The target is a peptidylprolyl isomerase from Trypanozoon.

Target sequence: MPLQYDIITKGTGPCPKAGDSVTVRAAGFFPDGRIFWPAKGGTESFSFRVGLGHVIRGWDEAVLQMPLGEKAKIAMTSEYAYGTKGFPEWGIEPGASLVFEMELVAIN

Starting nanobody, numbered sequentially along the chain: QVQLVESGGGLVQAGGSLRLSCAASGRTSRIRAIGWFRQAPGKEREIVGAISWNGRSTYYADSVRGRVTISRDYAQNTVYLQMNSLKPEDTAVYYCAALVNPAAPDYSEPSLYNYWGQGTQVTVSS

This is the structural model for those sequences.
């Protein structure tokens, strides 16, 4: 299965369309639960245009399926994250799976 | 909002060296990486290299590997591009750019960088 969702809060609004500007509140974790982003812990907001490859595949695919207001934990295999290269800045090794806690807070 | 200002460009003879600076200001805590890019006349903007904001990871394009070093001065929020053994082919406008995207797929694509400096000209004469 490409992405696995654990819904924390159901959203009531629409899902975004490809090309929409969205704002998410998020944090990234290793599978063992250690946070790798934000560096200071907690969550952080980020805005991007969804479905355009401006973020890793797992983010694009997940956010396109999220109703506005949804908060979920989203587990993704490396194919949907950083693949065989990893992201050494964050200690993400080649082939690593990641978990993101994400909340879709706005469709702009 | 992140502002970037490049400096240190100029005219240099082939075989020479030059150090470019990129001063970052504003919401610099959001920066994930600083990339150096260049654009020669009639060519597309291309990556030269990048450094993570914590300074521990660097990337260099094959065309400059072994000839450039990127480093960061934490006290001044400044990133340097040291270029050695310069060639006429290195003539270009050099830009620094800030990546603030927490889920960026890589360092090398200009479209992934969120803030850009205005550029500094480097001209390498034979």
């Amino acid at each position: 299965m490409p992405l696995q969702y654990d819904i924390i809060t159901k959203g009531t609004g629409p899902c975004p369309k490809a090309g929409d500007s969205v704002t998410v509140r998020a944090a990234g974790f290793f599978p063992d639960g250690r946070i790798f982003w934000p560096a200071k812990g907690g969550t952080e907001s980020f805005s991007f245009r969804v479905g355009l490859g401006h973020v890793i595949r797992g983010w694009d695919e997940a956010v396109l399926q999220m109703p506005l207001g949804e908060k979920a934990k989203i587990a993704m295999t490396s194919e949907y994250a950083y693949g065989t290269k990893g992201f050494p800045e964050w200690g993400i090794e080649p082939g690593a799976s990641l978990v993101f806690e994400m909340e879709l807070v706005a469709i702009n | 909002q992140v502002q970037l200002v490049e400096s240190g460009g100029g005219l240099v003879q082939a075989g020479g060296s030059l150090r470019l600076s990129c001063a970052a200001s504003g919401r610099t805590s959001r920066i994930r990486a600083i990339g150096w890019f260049r654009q020669a006349p009639g060519k597309e903007r291309e990556i030269v290299g990048a450094i993570s904001w914590n300074g521990r990871s660097t990337y260099y394009a094959d065309s400059v590997r072994g000839r450039v070093t990127i480093s960061r001065d934490y006290a001044q929020n400044t990133v340097y591009l040291q270029m050695n053994s310069l060639k006429p082919e290195d003539t270009a406008v050099y830009y620094c750019a800030a990546l603030v995207n927490p889920a960026a797929p890589d360092y090398s694509e200009p479209s992934l960088y969120n803030y850009w400096g205005q550029g500094t000209q480097v001209t390498v004469s034979s």

All structures and outcomes here are computed rather than measured, so every statement about binding is a prediction from a modelled interface.

## Position 54

The binder's N54, in CDR2, only grazes target E89. What does N54S do?

The modelled interaction stays about the same, and the starting design is kept. Binder S54 and S52 both form hydrogen bonds to E89, while binder Y107 loses its own, so the glutamate seems merely to trade partners.

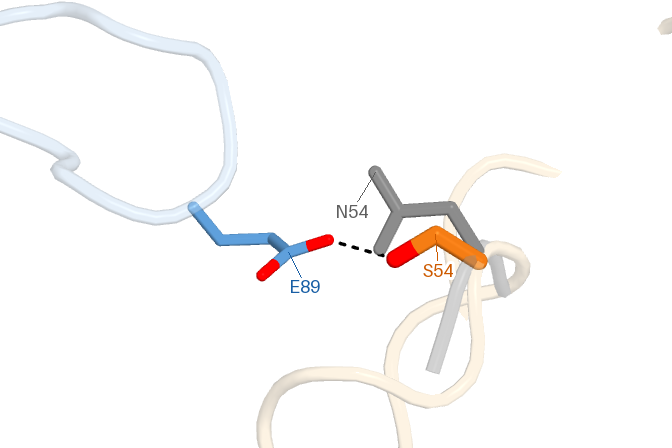
N54S beside target E89, with the old side chain gray, the new one orange and target residues blue. Only one of the repeated predictions is pictured each time, with dashes for its possible hydrogen bonds; the discussion ignores those that don't recur across predictions.

## Position 30

In CDR1, R30 brushes the target's E44 and S45. Does R30S make a difference?

Hardly any in the calculation, and it is not adopted. Serine still skims E44, and such a faint arginine contact probably offered little to lose.

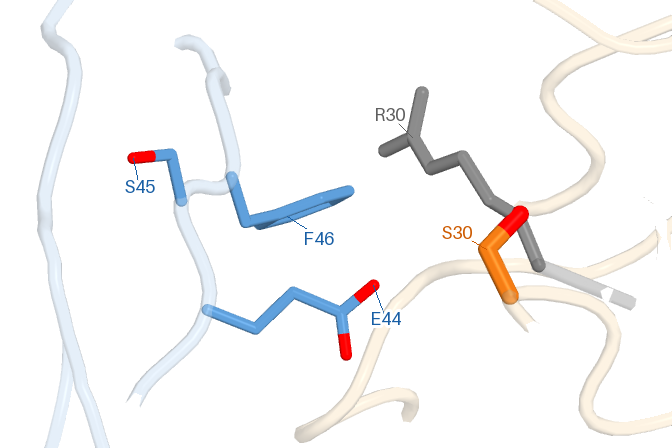
R30S with target E44, S45 and F46.

## Positions 32 and 107

Binder R32 rests against target W90, while Y107 in CDR3 lies against target F87 and hydrogen-bonds to E89. How does a mutant with R32Y and Y107F fare?

Its modelled interaction is weaker, and no reliable placement emerges. Phenylalanine lacks the hydroxyl that bonded to E89, and tyrosine lacks arginine's charge, but either mutation could be responsible.

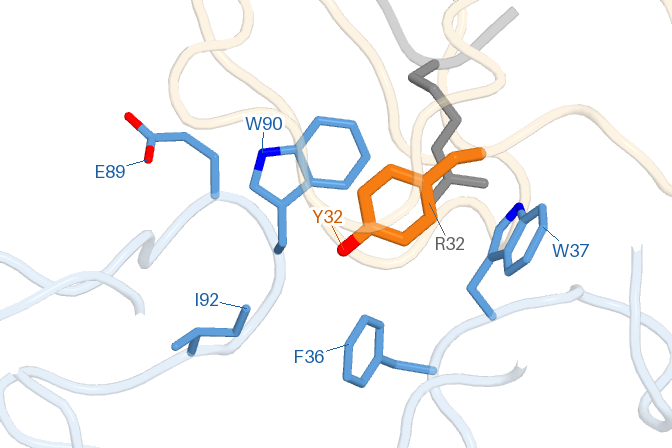
R32Y with target F36, W37, E89, W90 and I92.

## Positions 103, 105 and 112

In CDR3, A103 touches target V55 and W59 and makes a backbone hydrogen bond with I56. Binder P105 meets V55, and binder L112 meets H54. What follows from A103V, P105D and L112I together?

The calculation disfavors them. Valine adds contacts with target F46, I56 and F100, aspartate bonds through its backbone to H54, and isoleucine lies against F46. But the binder shifts: its S52 and S57 leave E89, and its R27 approaches the like-charged target K40. A fuller pocket may not repay that displacement.

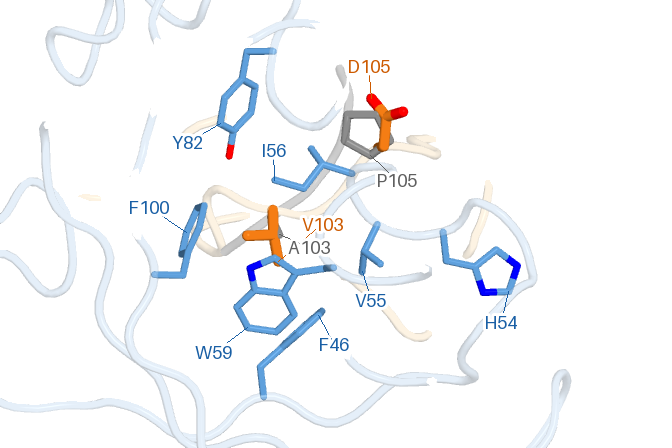
A103V and P105D with target F46, H54, V55, I56, W59, Y82 and F100.

## Positions 29 and 99

Neither S29 in CDR1 nor L99 in CDR3 has a lasting contact with the target. What do S29D and L99D bring?

Predicted binding is essentially unchanged, so the starting design remains. Neither aspartate engages the target, which may explain the indifference, although binder R27 gains a salt bridge to target E44.

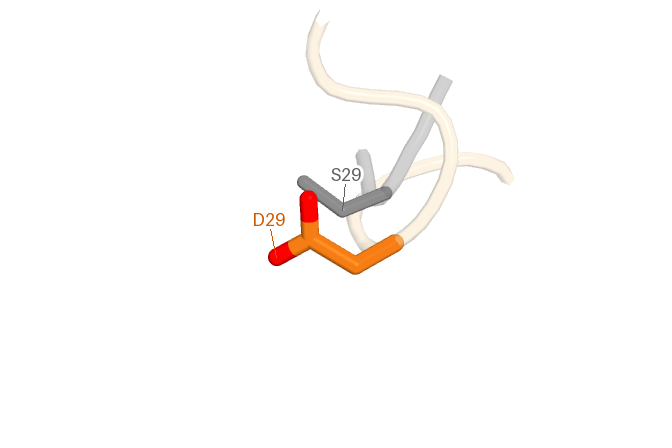
S29D, with no target residue near enough to be drawn.

## Positions 109, 111 and 114

E109, S111 and N114, late in CDR3, also lack stable target contacts. What happens with E109Y, S111D and N114K?

The modelled interaction gets far stronger, and this mutant becomes the best design so far. Y109 lies against target H54, while D111 hydrogen-bonds to H54 and the backbone of target R49. K114 forms a salt bridge with target E44 and hydrogen bonds with S45. Three idle positions now offer complementary partners, a likely source of the gain, though this mutant cannot divide the credit.

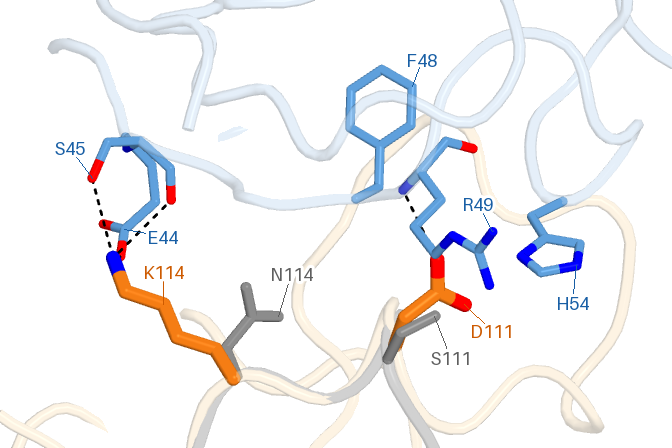
S111D and N114K with target E44, S45, F48, R49 and H54, the old binder laid onto the new pose.

## Position 112

In the best design so far, L112 nestles against target F48 and V55. How is L112H received?

The calculation strongly disfavors it and finds no dependable pose. A polar, rigid ring probably suits this hydrophobic patch less well than leucine does.

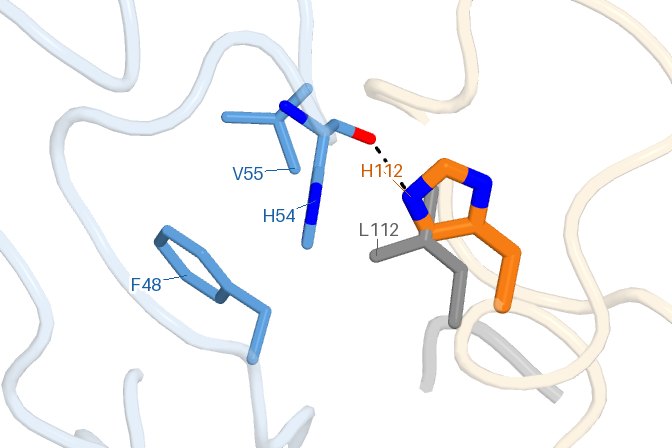
L112H with target F48, H54 and V55.

## Positions 101 and 107

Binder N101 sits against target F46 and W59. Binder Y107 touches F87 and W90 and bonds to E89. What comes of N101D with Y107L?

Predicted binding is much weaker, with no trustworthy placement. Aspartate brings a charge to an aromatic pocket, and leucine gives up both ring and hydroxyl. Either could be costly.

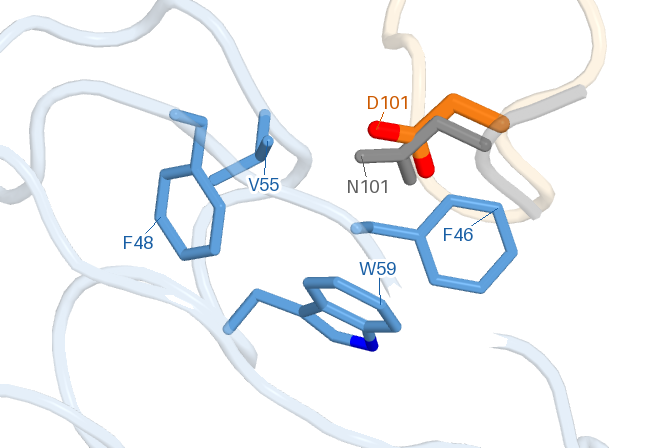
N101D with target F46, F48, V55 and W59.

## Positions 57, 112 and 115

Binder S57 hydrogen-bonds to target E89, L112 covers target F48 and V55, and Y115 hydrogen-bonds to target E44. What is the effect of S57N, L112E and Y115F?

The modelled interaction weakens greatly. The pose shifts, N57 touches target P88 and E89 without the hydrogen bond, E112 only grazes H54, and F115 has no lasting partner. Losing two hydrogen bonds and a hydrophobic contact together plausibly explains the drop.

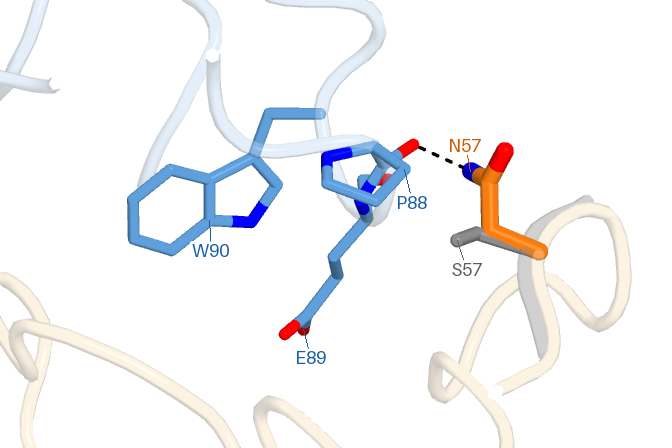
S57N with target P88, E89 and W90, the old binder laid onto the new pose.

## Position 101

Return to binder N101, against target F46 and W59. What does N101D do alone?

It is heavily disfavored by the calculation, which yields no reliable pose. Aspartate is nearly the same size as asparagine, so the likely cost is stripping water from a charge among aromatic rings. This mutation could by itself account for the earlier result with Y107L.

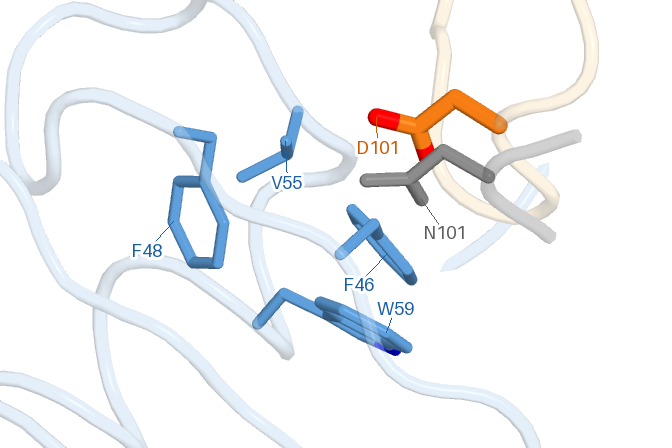
N101D with target F46, F48, V55 and W59.

## Positions 109 and 112

Binder Y109 leans on target H54, and L112 on target F48 and V55. Where do Y109P and L112E lead?

To a far weaker modelled interaction and an uncertain placement. Proline removes the aromatic ring and constrains the loop, while glutamate puts charge on a hydrophobic patch. Their separate effects are unknown.

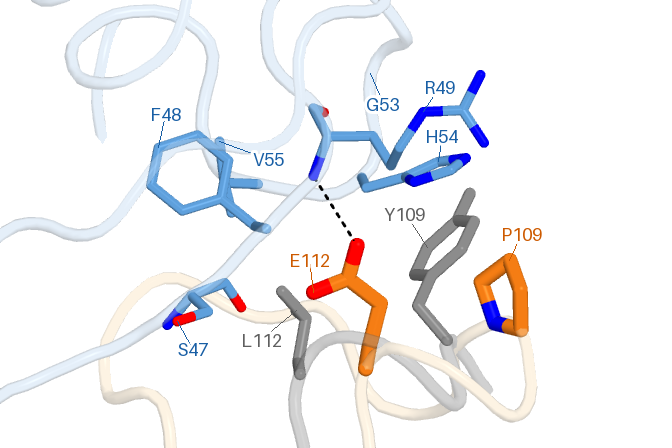
L112E and Y109P with target S47, F48, R49, G53, H54 and V55.

## Position 114

The binder's K114 pairs with target E44 and hydrogen-bonds to S45. How does K114Y compare?

Predicted binding falls sharply, and no pose can be trusted. Tyrosine cannot form the salt bridge, which suggests that a flexible, positive side chain matters here.

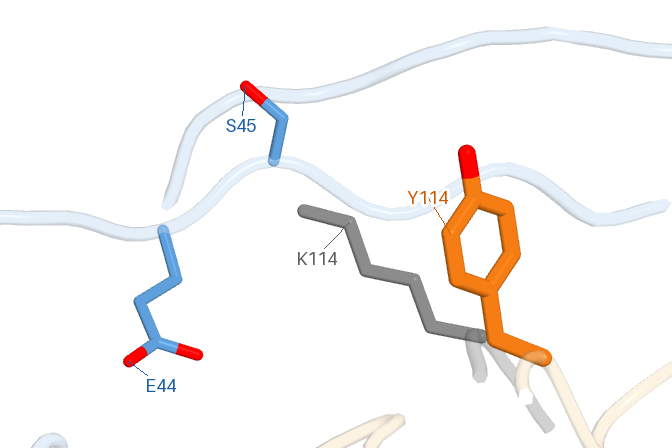
K114Y with target E44 and S45.

## Position 105

P105 in CDR3 touches target H54 and V55. What does P105R change?

The modelled interaction gets stronger, making this the best design so far. R105 keeps the V55 contact and hydrogen-bonds to the backbones of both H54 and V55. Unlike proline, arginine has a backbone NH to donate, as well as a long side chain of donors, which probably helps it hold this target loop.

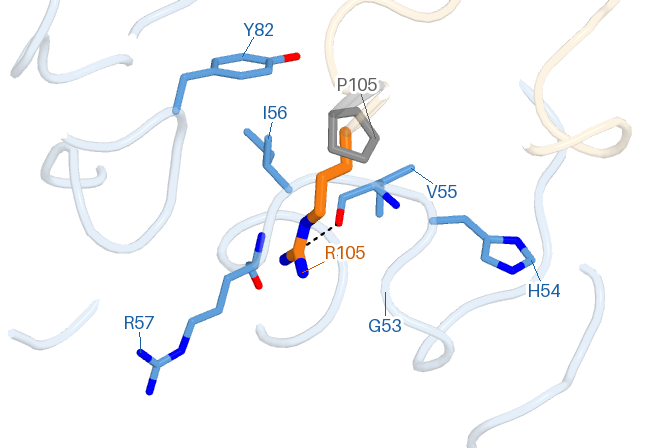
P105R with target G53, H54, V55, I56, R57 and Y82.

## Position 99

Binder L99 now rests against target W90. What about L99S?

The calculation disfavors it. Serine makes no lasting contact, binder Y107 loses its bond to E89, and binder L112 leaves F48. Leucine's hydrophobic bulk seems useful now that it reaches W90; in the starting design, where it did not, even aspartate was tolerated alongside S29D.

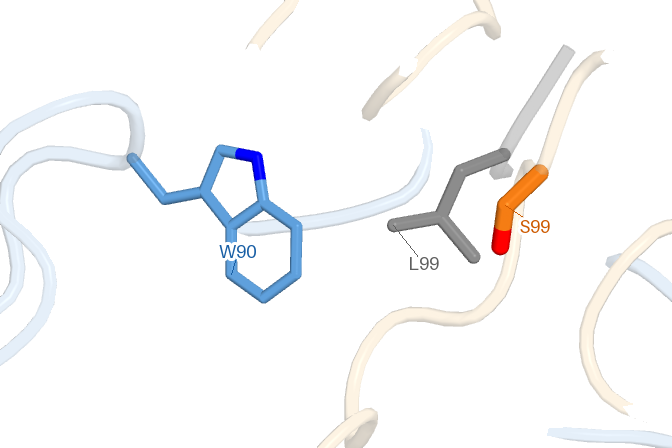
L99S with target W90.

## Positions 32 and 109

Binder R32 lies against target W37 and W90, and Y109 against target H54. How do R32M and Y109D fare?

The modelled interaction is far weaker, without a credible pose. Methionine loses a positive group that can interact with tryptophan rings, and aspartate loses the ring beside H54. Neither can be singled out.

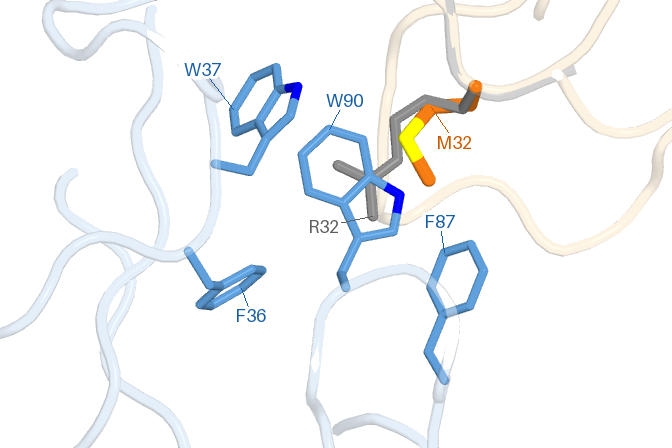
R32M with target F36, W37, F87 and W90.

## Position 109

Y109E replaces the binder tyrosine against target H54 with the original glutamate. Does it matter?

Very much: predicted binding gets far weaker. Glutamate still touches H54, and binder D106 gains contacts there, but binder S52 and N54 lose E89, and L99 loses W90. The tyrosine matters in its own right, perhaps because its ring against the histidine steadies the whole pose.

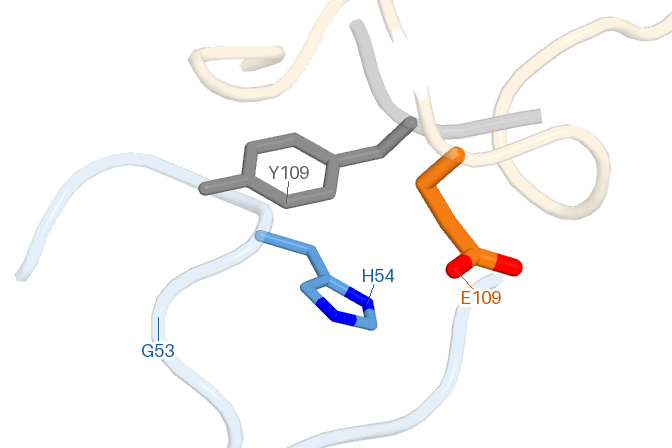
Y109E with target G53 and H54.

## Position 101 again

Binder N101 still meets target F46 and W59. What happens with N101A?

The modelled interaction barely moves, and asparagine stays. Alanine keeps the F46 contact and gives up W59. The amide thus appears dispensable, supporting the idea that aspartate's problem was its charge.

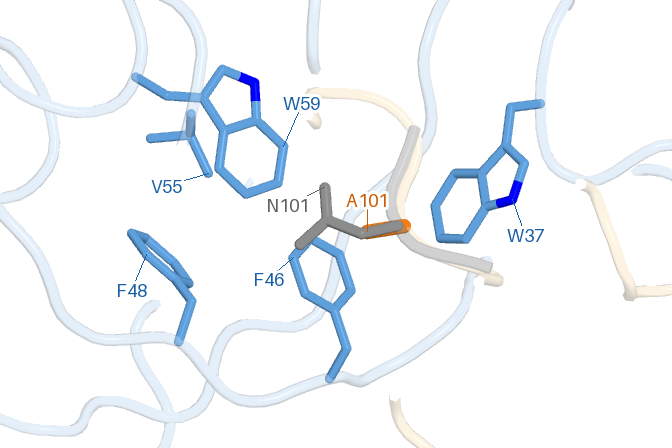
N101A with target W37, F46, F48, V55 and W59.

## Positions 100 and 112

Binder V100 touches target F46, while L112 touches target F48, H54 and V55. What do V100S and L112V do together?

The calculation favors the pair, and this mutant becomes the best design so far. S100 makes a backbone hydrogen bond to target W37, V112 touches only H54, and binder Y115 regains a bond to E44 that was lost with P105R. Smaller side chains may let the loop settle differently, but the contacts do not fully explain the gain or assign it to either mutation.

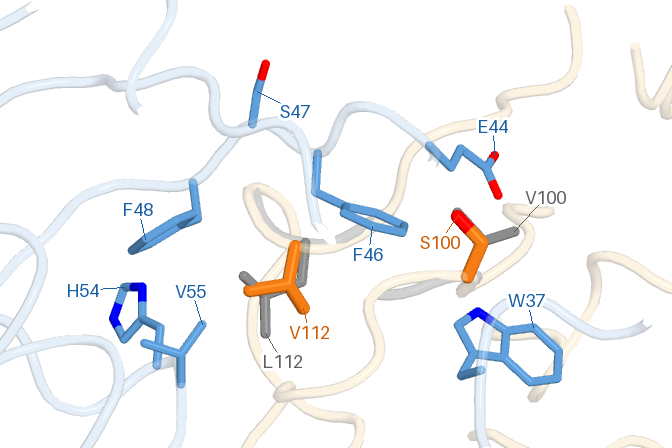
L112V and V100S with target W37, E44, F46, S47, F48, H54 and V55.

## Position 105 again

Binder R105 hydrogen-bonds to the backbones of target H54 and V55. In this new setting, what does R105P do?

The modelled interaction gets weaker, so arginine is kept. Proline touches both residues but bonds to neither, and new hydrogen bonds from binder R32 and S100 apparently do not compensate. Arginine is thus preferred to proline in both backgrounds.

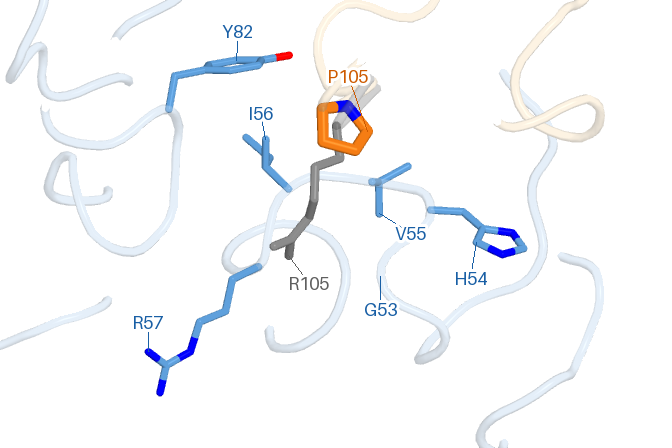
R105P with target G53, H54, V55, I56, R57 and Y82.

## What this target wants from a binder

The best design overall carries V100S, P105R, E109Y, S111D, L112V and N114K, all in CDR3. Its predicted interaction is far stronger than the starting design's, and its interface is modelled with confidence.

Final sequence: QVQLVESGGGLVQAGGSLRLSCAASGRTSRIRAIGWFRQAPGKEREIVGAISWNGRSTYYADSVRGRVTISRDYAQNTVYLQMNSLKPEDTAVYYCAALSNPAARDYSYPDVYKYWGQGTQVTVSS

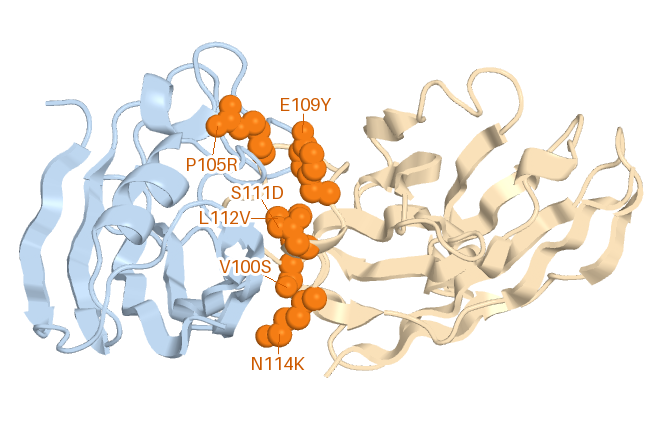
The whole final complex, with the target pale blue, the binder pale orange and side chains that differ from the start as orange spheres.

The predictions favor a compact, uncharged CDR3 tip, N101 through A104, in the pocket lined by target W37, F46, I56, W59 and Y82. Asparagine or alanine serves at binder position 101. Around the pocket, single mutations support leucine at 99 against target W90, arginine at 105 bonding to the H54–V55 backbone, tyrosine at 109 against H54, and lysine at 114 opposite E44.

Binder S100, D111 and V112 are favored only as parts of combinations. Binder R32 against the target's tryptophans and Y107 beside F87 and E89 look worth keeping, though neither was changed alone. Binder positions 30 and 54 accepted serine in the starting design.

The calculations argue against a negative charge at binder position 101, an acidic replacement for Y109, tyrosine in place of K114, and a return to proline at 105. At 112 they favor an aliphatic side chain: histidine and both glutamate-containing mutants were strongly disfavored.